Engineer: The target is citrate synthase from the Bacteroidota/Chlorobiota group: MASSVPSDTSVLFETDHGSVERTTQGRVRLRFGGTSWILASSDVPGLRDTTRSLASEVYHCERDCRWQLRVDGHPTVVLDSDEVLRLDALLDGAVTMLELDAILDGASISRPVVA

The starting binder is a nanobody: EVQLVESGGGLVQPGGSLRLSCAASGFTFSSYAMSWVRQAPGKGLEWIGRIDRSGSTEYNPSLESLVTISRDNSKNTLYLQMNSLRAEDTATYYCARDLDDDGFGIYMYGMDVWGQGTTVTVSS

In silico complex, binder last:
């Protein structure tokens, strides 16, 4: 969990391979593979579910399988199987943090600041 | 067996043009969207564009002015026209069967059949 400093952004989750952070107005920035996307935060769970479904197919795929990530308003990117698995892990963590934030907001509790 | 075979690569001078072909067999070509993807030496895969079943195209914005994708369903063949080629366009070019059936939203899709590629070298 990243610390929050005066900014309208906050990191929901990050790995060695990417990050998801809140931006303004209910949106997130997904950074992965040197590329950056702006998504509605409400779209993140659906993307995780789609990625999770494809990640399960990666284990049955021949070595030449490729995958594409398509986001309206952004160029399509092509991922290999390792990148799909890394993206799945990143998105799963981000969804968990979005769910935690929703629970804490309903209870009027803020996420701890990591020193 | 399902197969895609690219052809038409070779050596071309800067500023030149080249048309690549992709011959499809073993499946109903007209029922699938198709994509072109390239890989420059030592680089990752770069998506060029796609053409859907109706012939509608979508391109990588960085390449849109340089490329045209077309298909001839009667010949089971996909084409990539490239113009004003530069050294940075040196790459292996692949065609791929694209499982993406609509163009909207946020999705991940498989490209499940790939050719072995055809190499384009842009050099004086």

Analyst: All structures and outcomes here are computed predictions, and none is confirmed by experiment.

Engineer: The first candidate is G110M, in the binder's CDR3 loop. What does it do?

Analyst: The starting binder has no reliable placement, so Gly110 has no assignable contacts. The edit is predicted to be advantageous and is kept. Met110 rests against target Trp67, probably supplying a hydrophobic anchor that glycine cannot.

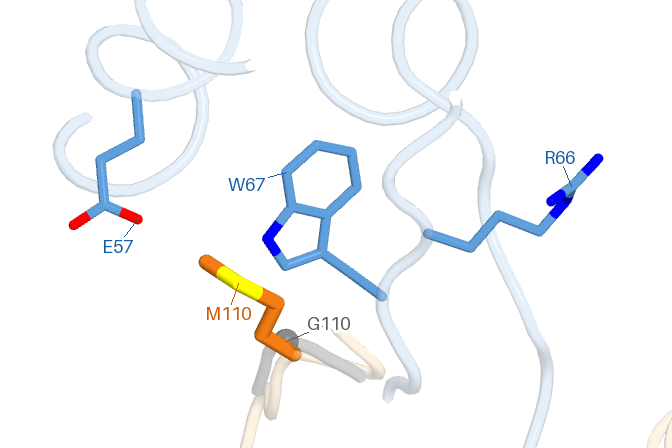
G110M beside target Glu57, Arg66 and Trp67, with the old residue gray, the new one orange and the target's residues blue. In every panel, a dashed line is a polar contact in that particular model; the text counts only contacts that most of the models share.

Engineer: What about I106H, in the same loop?

Analyst: Ile106 lies against target Asp43, Leu47 and Val71. The candidate scores far above the running best and replaces it. His106 only grazes target Arg70, but binder Asp98 gains a salt bridge to that arginine, and binder Phe104 picks up target Thr50 and Ser53. Binder Tyr109 stops packing against target Gln68. The benefit seems to come from the loop settling differently.

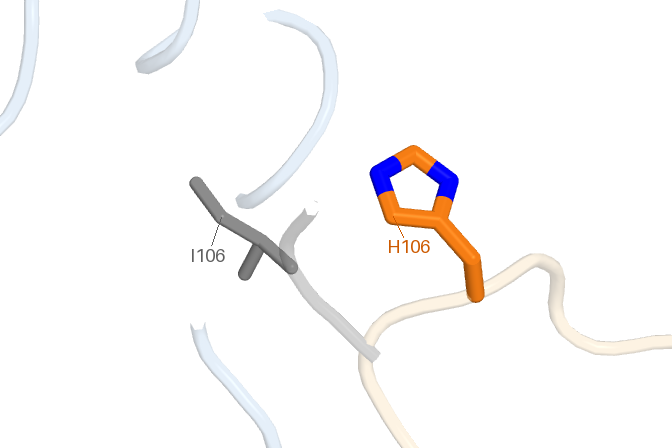
I106H, with the old binder laid onto the new pose.

Engineer: And F104T?

Analyst: Phe104 contacts target Ser53, Leu54, Glu57 and Trp67, and its backbone hydrogen-bonds to target Thr50. The predicted loss is large. Thr104 makes no lasting contact, and binder Ser35 and Asp98 lose polar links to the target. Threonine is probably too small to cover this helix face as the ring does.

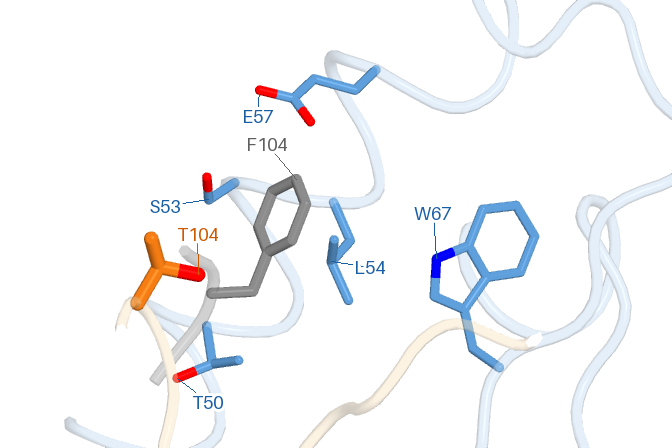
F104T with target Thr50, Ser53, Leu54, Glu57 and Trp67.

Engineer: How does S35H+R50H fare?

Analyst: Binder Ser35 in CDR1 and Arg50 in CDR2 both hydrogen-bond to target Gln68. Arg50 also lies against target Arg70, despite their like charges. The modelled interface deteriorates sharply, leaving the binder with no dependable placement. Two rings may crowd Gln68, but neither edit can be blamed alone.

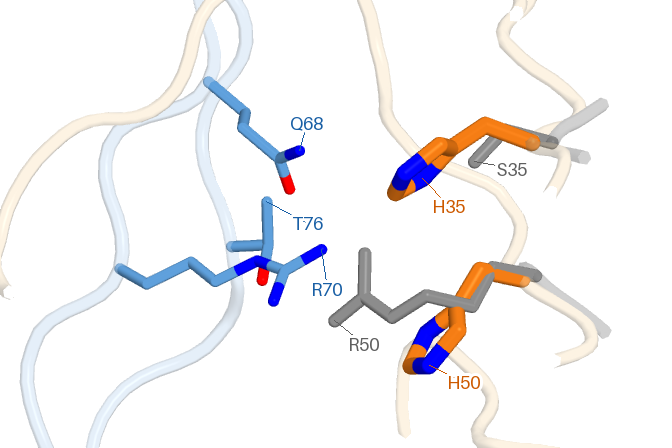
S35H+R50H with target Gln68, Arg70 and Thr76.

Engineer: What happens with M108L in CDR3?

Analyst: Met108 reaches target Thr50, Thr51, Leu54, Leu69 and Leu79. This candidate scores below the running best. Leu108 keeps those contacts except Leu79, and binder Tyr107 leaves target Thr50. Leucine's particular shape may fit less well, though these small changes don't settle the cause.

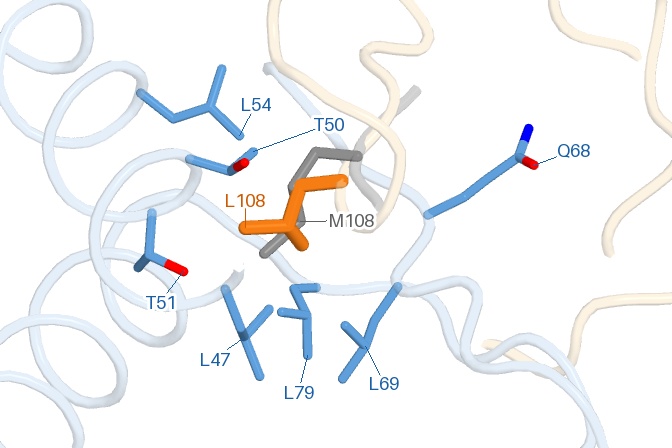
M108L with target Thr50, Thr51, Leu54, Leu69 and Leu79.

Engineer: And R50S+Y109S?

Analyst: Binder Arg50 touches target Gln68 and Arg70. Tyr109, in CDR3, pairs backbone to backbone with that glutamine and leans on that arginine. The combination is predicted to be very damaging. Ser109 retains only the backbone bond, Ser50 hardly reaches either residue, and binder Asp98 loses its salt bridge. Shrinking both side chains probably leaves Arg70 poorly covered.

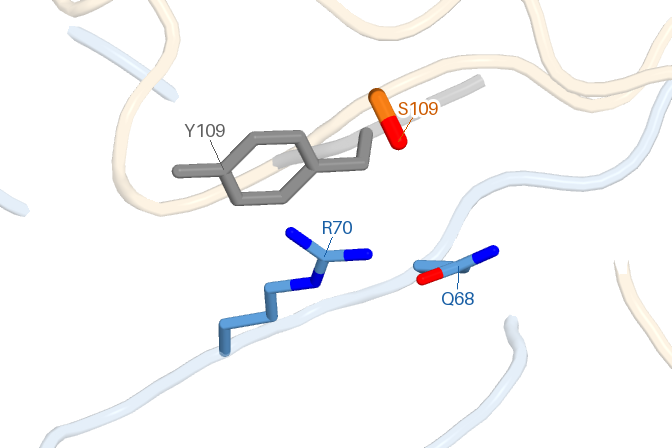
Y109S with target Gln68 and Arg70.

Engineer: What does M111Y do?

Analyst: Met111, in CDR3, pairs its backbone with target Arg66 and nestles among target Arg66, Trp67, Gln68 and Val78. The result is expected to be a much weaker binder. Tyr111 keeps the backbone pairing and hydrogen-bonds to Gln68, but packs only against that residue, while binder Ser35 loses its bond there. The rigid ring apparently cannot follow the surface as flexible methionine does.

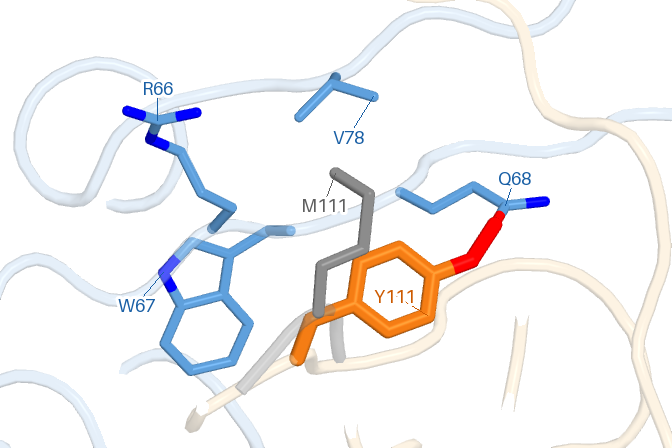
M111Y with target Arg66, Trp67, Gln68 and Val78.

Engineer: How about S35L?

Analyst: Ser35 hydrogen-bonds to target Gln68. The edit brings a predicted loss. Leu35 touches the glutamine but cannot hydrogen-bond through its side chain, and new bonds from binder Trp47 and Trp114 do not compensate. A small polar residue seems to suit this spot.

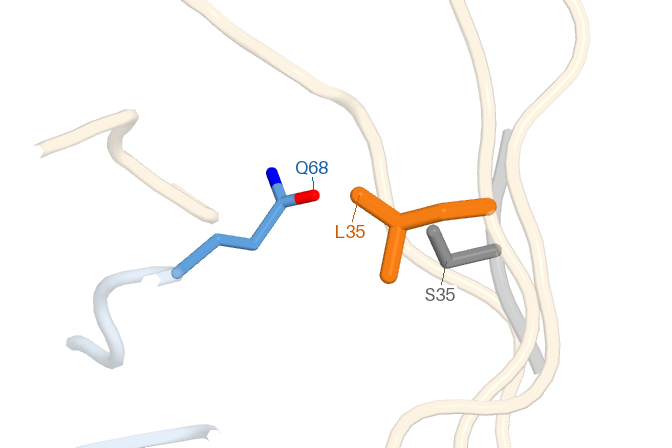
S35L with target Gln68.

Engineer: And D101I+M108V, both in CDR3?

Analyst: Asp101 has no persistent contact, while Met108 spans the target patch around Thr50, Leu54 and Leu69. The modelled interface improves, making this the running best. Ile101 brushes target Leu54 and Trp67, and Val108 sits against both. Target Arg70 switches its salt bridge from binder Asp98 to Glu58, gains a bond to the backbone of binder His106, and is no longer close to binder Arg50. Hydrophobic cover and reduced repulsion may both help, but the edits' shares cannot be separated.

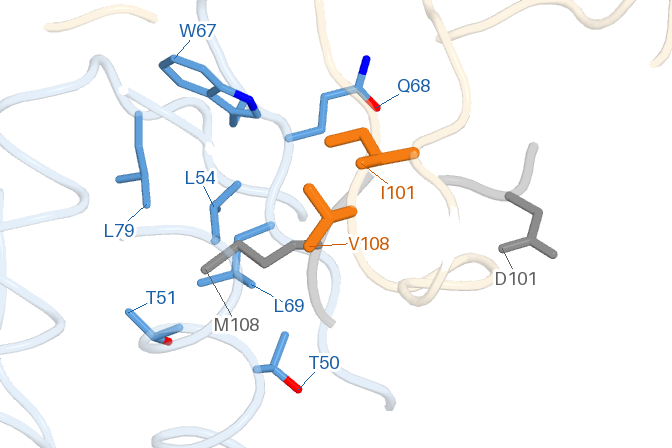
D101I+M108V with target Thr50, Leu54, Trp67 and Leu69.

Engineer: What does Y109E do on that background?

Analyst: Tyr109 now lies against target Gln68 and Arg70, still paired with the glutamine's backbone. The candidate scores far below the running best. Glu109 keeps the Gln68 contacts and forms a salt bridge to Arg70, but no longer packs against it, and binder Arg50 again sits near that like charge. Charge pairing seems a poor substitute for the aromatic ring.

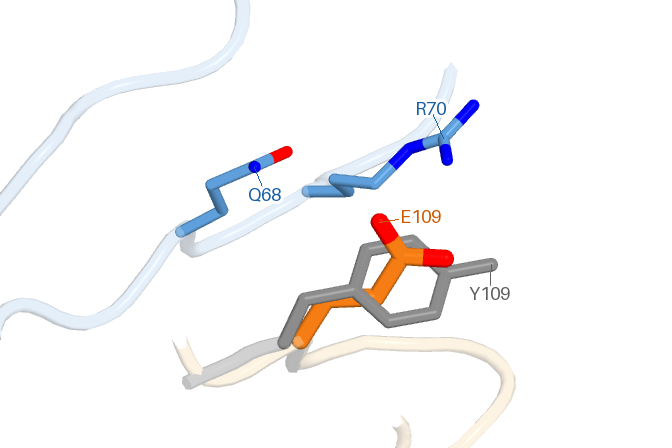
Y109E with target Gln68 and Arg70.

Engineer: And G105P?

Analyst: Gly105, in CDR3, has no stable target contact. The edit is predicted to be highly damaging. Pro105 skims target Thr50, while binder His106, Val108 and Met110 lose links to target Arg70, Trp67 and Cys65, respectively. The loop probably needs a backbone shape that glycine allows and proline prevents.

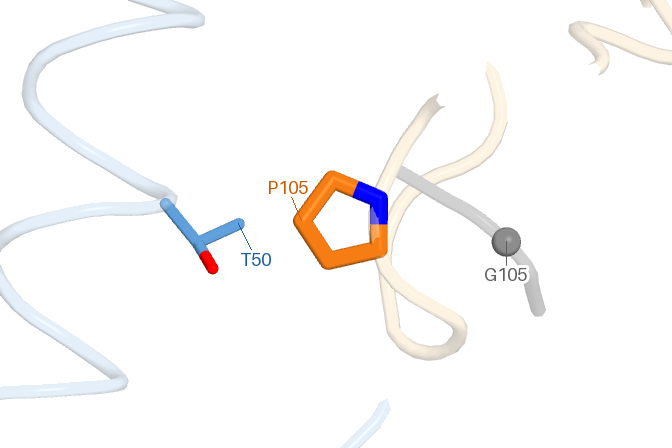
G105P near target Thr50, with the old binder laid onto the new pose.

Engineer: How does E58D+Y109E do?

Analyst: Glu58, in CDR2, forms a salt bridge with target Arg70, and Tyr109 covers target Gln68 and Arg70. There is a large predicted loss. Asp58 makes no lasting contact, and binder His106 loses its backbone bond. Glu109 both bridges to Arg70 and lies against it, again suggesting that a carboxylate cannot replace the ring, though the shorter Asp58 may contribute.

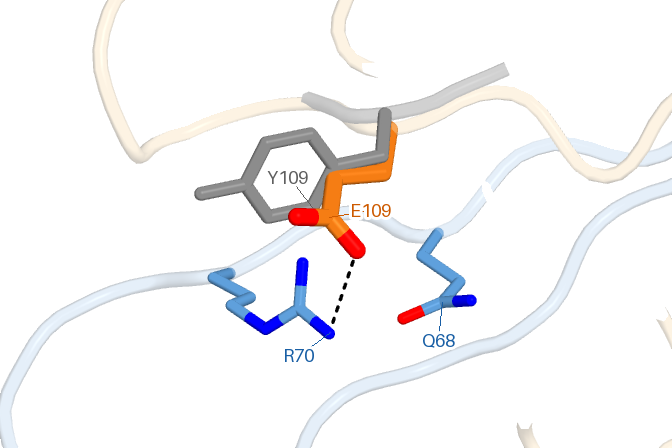
Y109E with target Gln68 and Arg70.

Engineer: What about D98V?

Analyst: Asp98, in CDR3, now hydrogen-bonds to target Gln68. This is expected to be a weaker binder. Val98 has no steady partner, and binder Ser35 also loses its bond to Gln68, despite new contacts elsewhere with target Arg63. Aspartate likely supports a polar network around the glutamine.

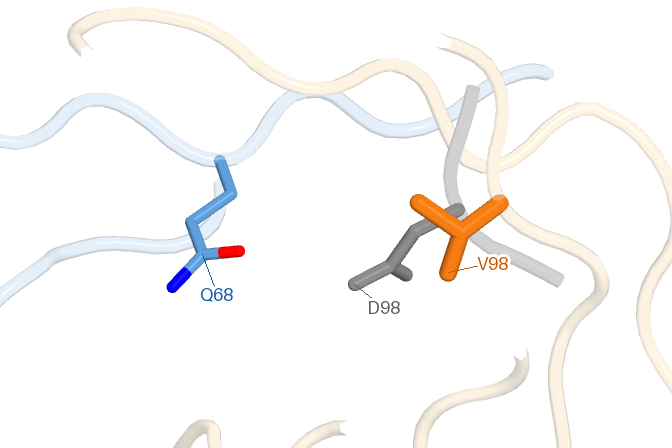
D98V with target Gln68.

Engineer: And E58D+D98V?

Analyst: Glu58 pairs with target Arg70, and Asp98 with target Gln68. The modelled interface deteriorates. Asp58 preserves the salt bridge, but the Gln68 bonds from binder positions 35 and 98 disappear, as does binder His106's backbone bond. This resembles D98V alone, so the disrupted polar network may be explanation enough.

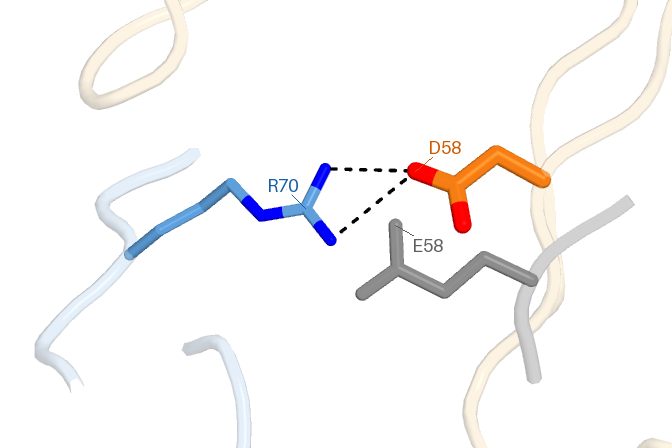
E58D with target Arg70.

Engineer: What happens with Y109K?

Analyst: Tyr109 rests on target Gln68 and Arg70. The edit is predicted to be damaging. Lys109 holds onto Gln68, backbone bond included, but not Arg70, and binder Val108 and Met111 come off target Trp67. Losing the ring is the likely common cause at this position, and a positive charge is also an awkward neighbour for arginine.

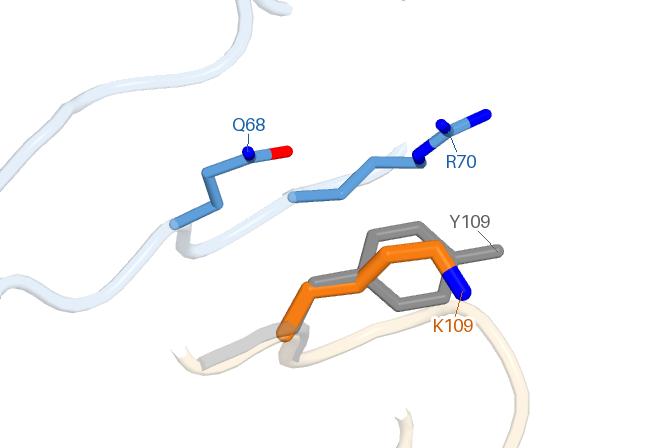
Y109K with target Gln68 and Arg70.

Engineer: How about F104D?

Analyst: Phe104 covers Thr50, Ser53, Leu54 and Glu57 on the target helix. The candidate is expected to be a far weaker binder. Asp104 finds no lasting contact, and binder His106 and Val108 lose links to target Arg70 and Trp67. As with threonine, the missing hydrophobic bulk probably matters, and Glu57 may also repel the aspartate.

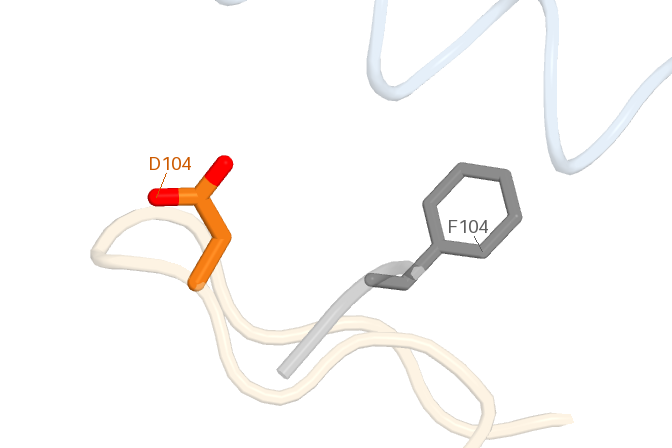
F104D, with the old binder laid onto the new pose.

Engineer: And E58D+G105P?

Analyst: Glu58 bridges to target Arg70, while Gly105 has no regular partner. This scores far below the running best. Asp58 keeps the bridge and Pro105 makes no stable contact, but binder Phe104, His106 and Val108 lose links to target Thr50, Arg70 and Trp67. That fits proline distorting the loop, as it appears to do alone.

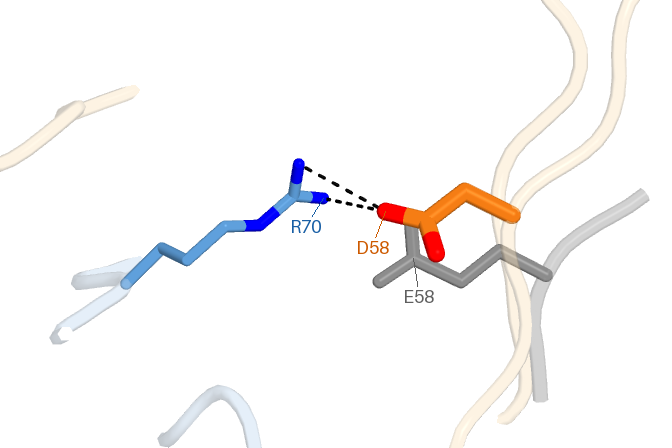
E58D with target Arg70.

Engineer: What does G105P+Y109E do?

Analyst: Gly105 holds no steady contact, and Tyr109 lies over target Gln68 and Arg70. The modelled interface deteriorates greatly. Pro105 meets target Thr50 and Glu109 bridges to Arg70, yet binder His106 loses its backbone bond and binder Val108 leaves target Trp67. Each edit is a large predicted loss alone, and neither appears to rescue the other.

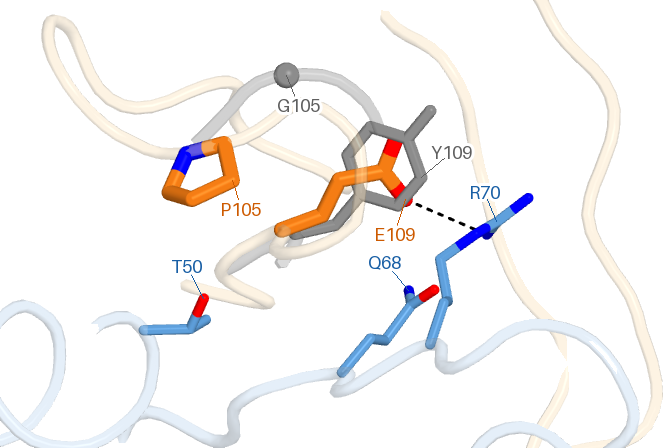
G105P+Y109E with target Thr50, Gln68 and Arg70.

Engineer: Which design is best overall?

Analyst: The one carrying G110M+I106H+D101I+M108V, which scores far above the start and has a confidently modelled interface: EVQLVESGGGLVQPGGSLRLSCAASGFTFSSYAMSWVRQAPGKGLEWIGRIDRSGSTEYNPSLESLVTISRDNSKNTLYLQMNSLRAEDTATYYCARDLDIDGFGHYVYMMDVWGQGTTVTVSS

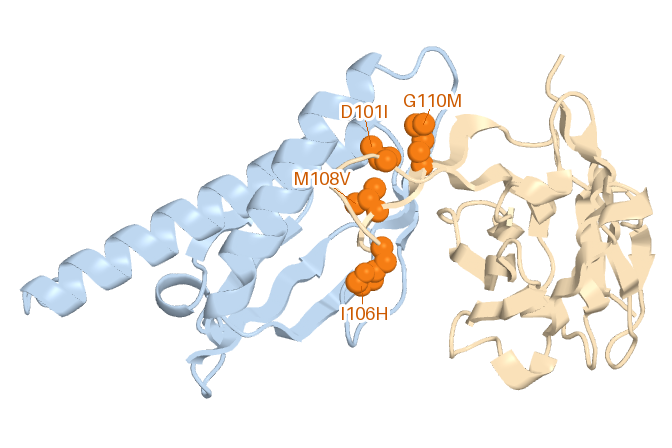
The whole final complex, with the target pale blue, the binder pale orange and the side chains that differ from the start as orange spheres.

Engineer: So what does this target want from a binder?

Analyst: The predictions favor a CDR3 that runs along the target's strand, with the backbones of binder Tyr107, Tyr109 and Met111 bonded to target Arg70, Gln68 and Arg66. Hydrophobic binder side chains flank that pairing: a large ring at 104 against the helix, Val108 and Met110 against target Trp67, an aromatic at 109 over target Arg70, and a flexible methionine at 111. Valine at 108 is supported only together with Ile101, and histidine is favored over isoleucine at 106.

Around this core, the models prefer the binder's small polar Ser35 and Asp98 as partners for target Gln68, with the acidic binder Glu58 facing target Arg70. Binder framework residues Leu45, Trp47 and Trp114 add packing around target Arg66 and Val78.

In the binder, the predictions argue against proline at 105, small polar residues at 104, either charge at 109, leucine at 108, tyrosine at 111, and hydrophobic replacements at 35 or 98. A new salt bridge or hydrogen bond is not expected to pay off here when it costs existing packing or the loop's shape.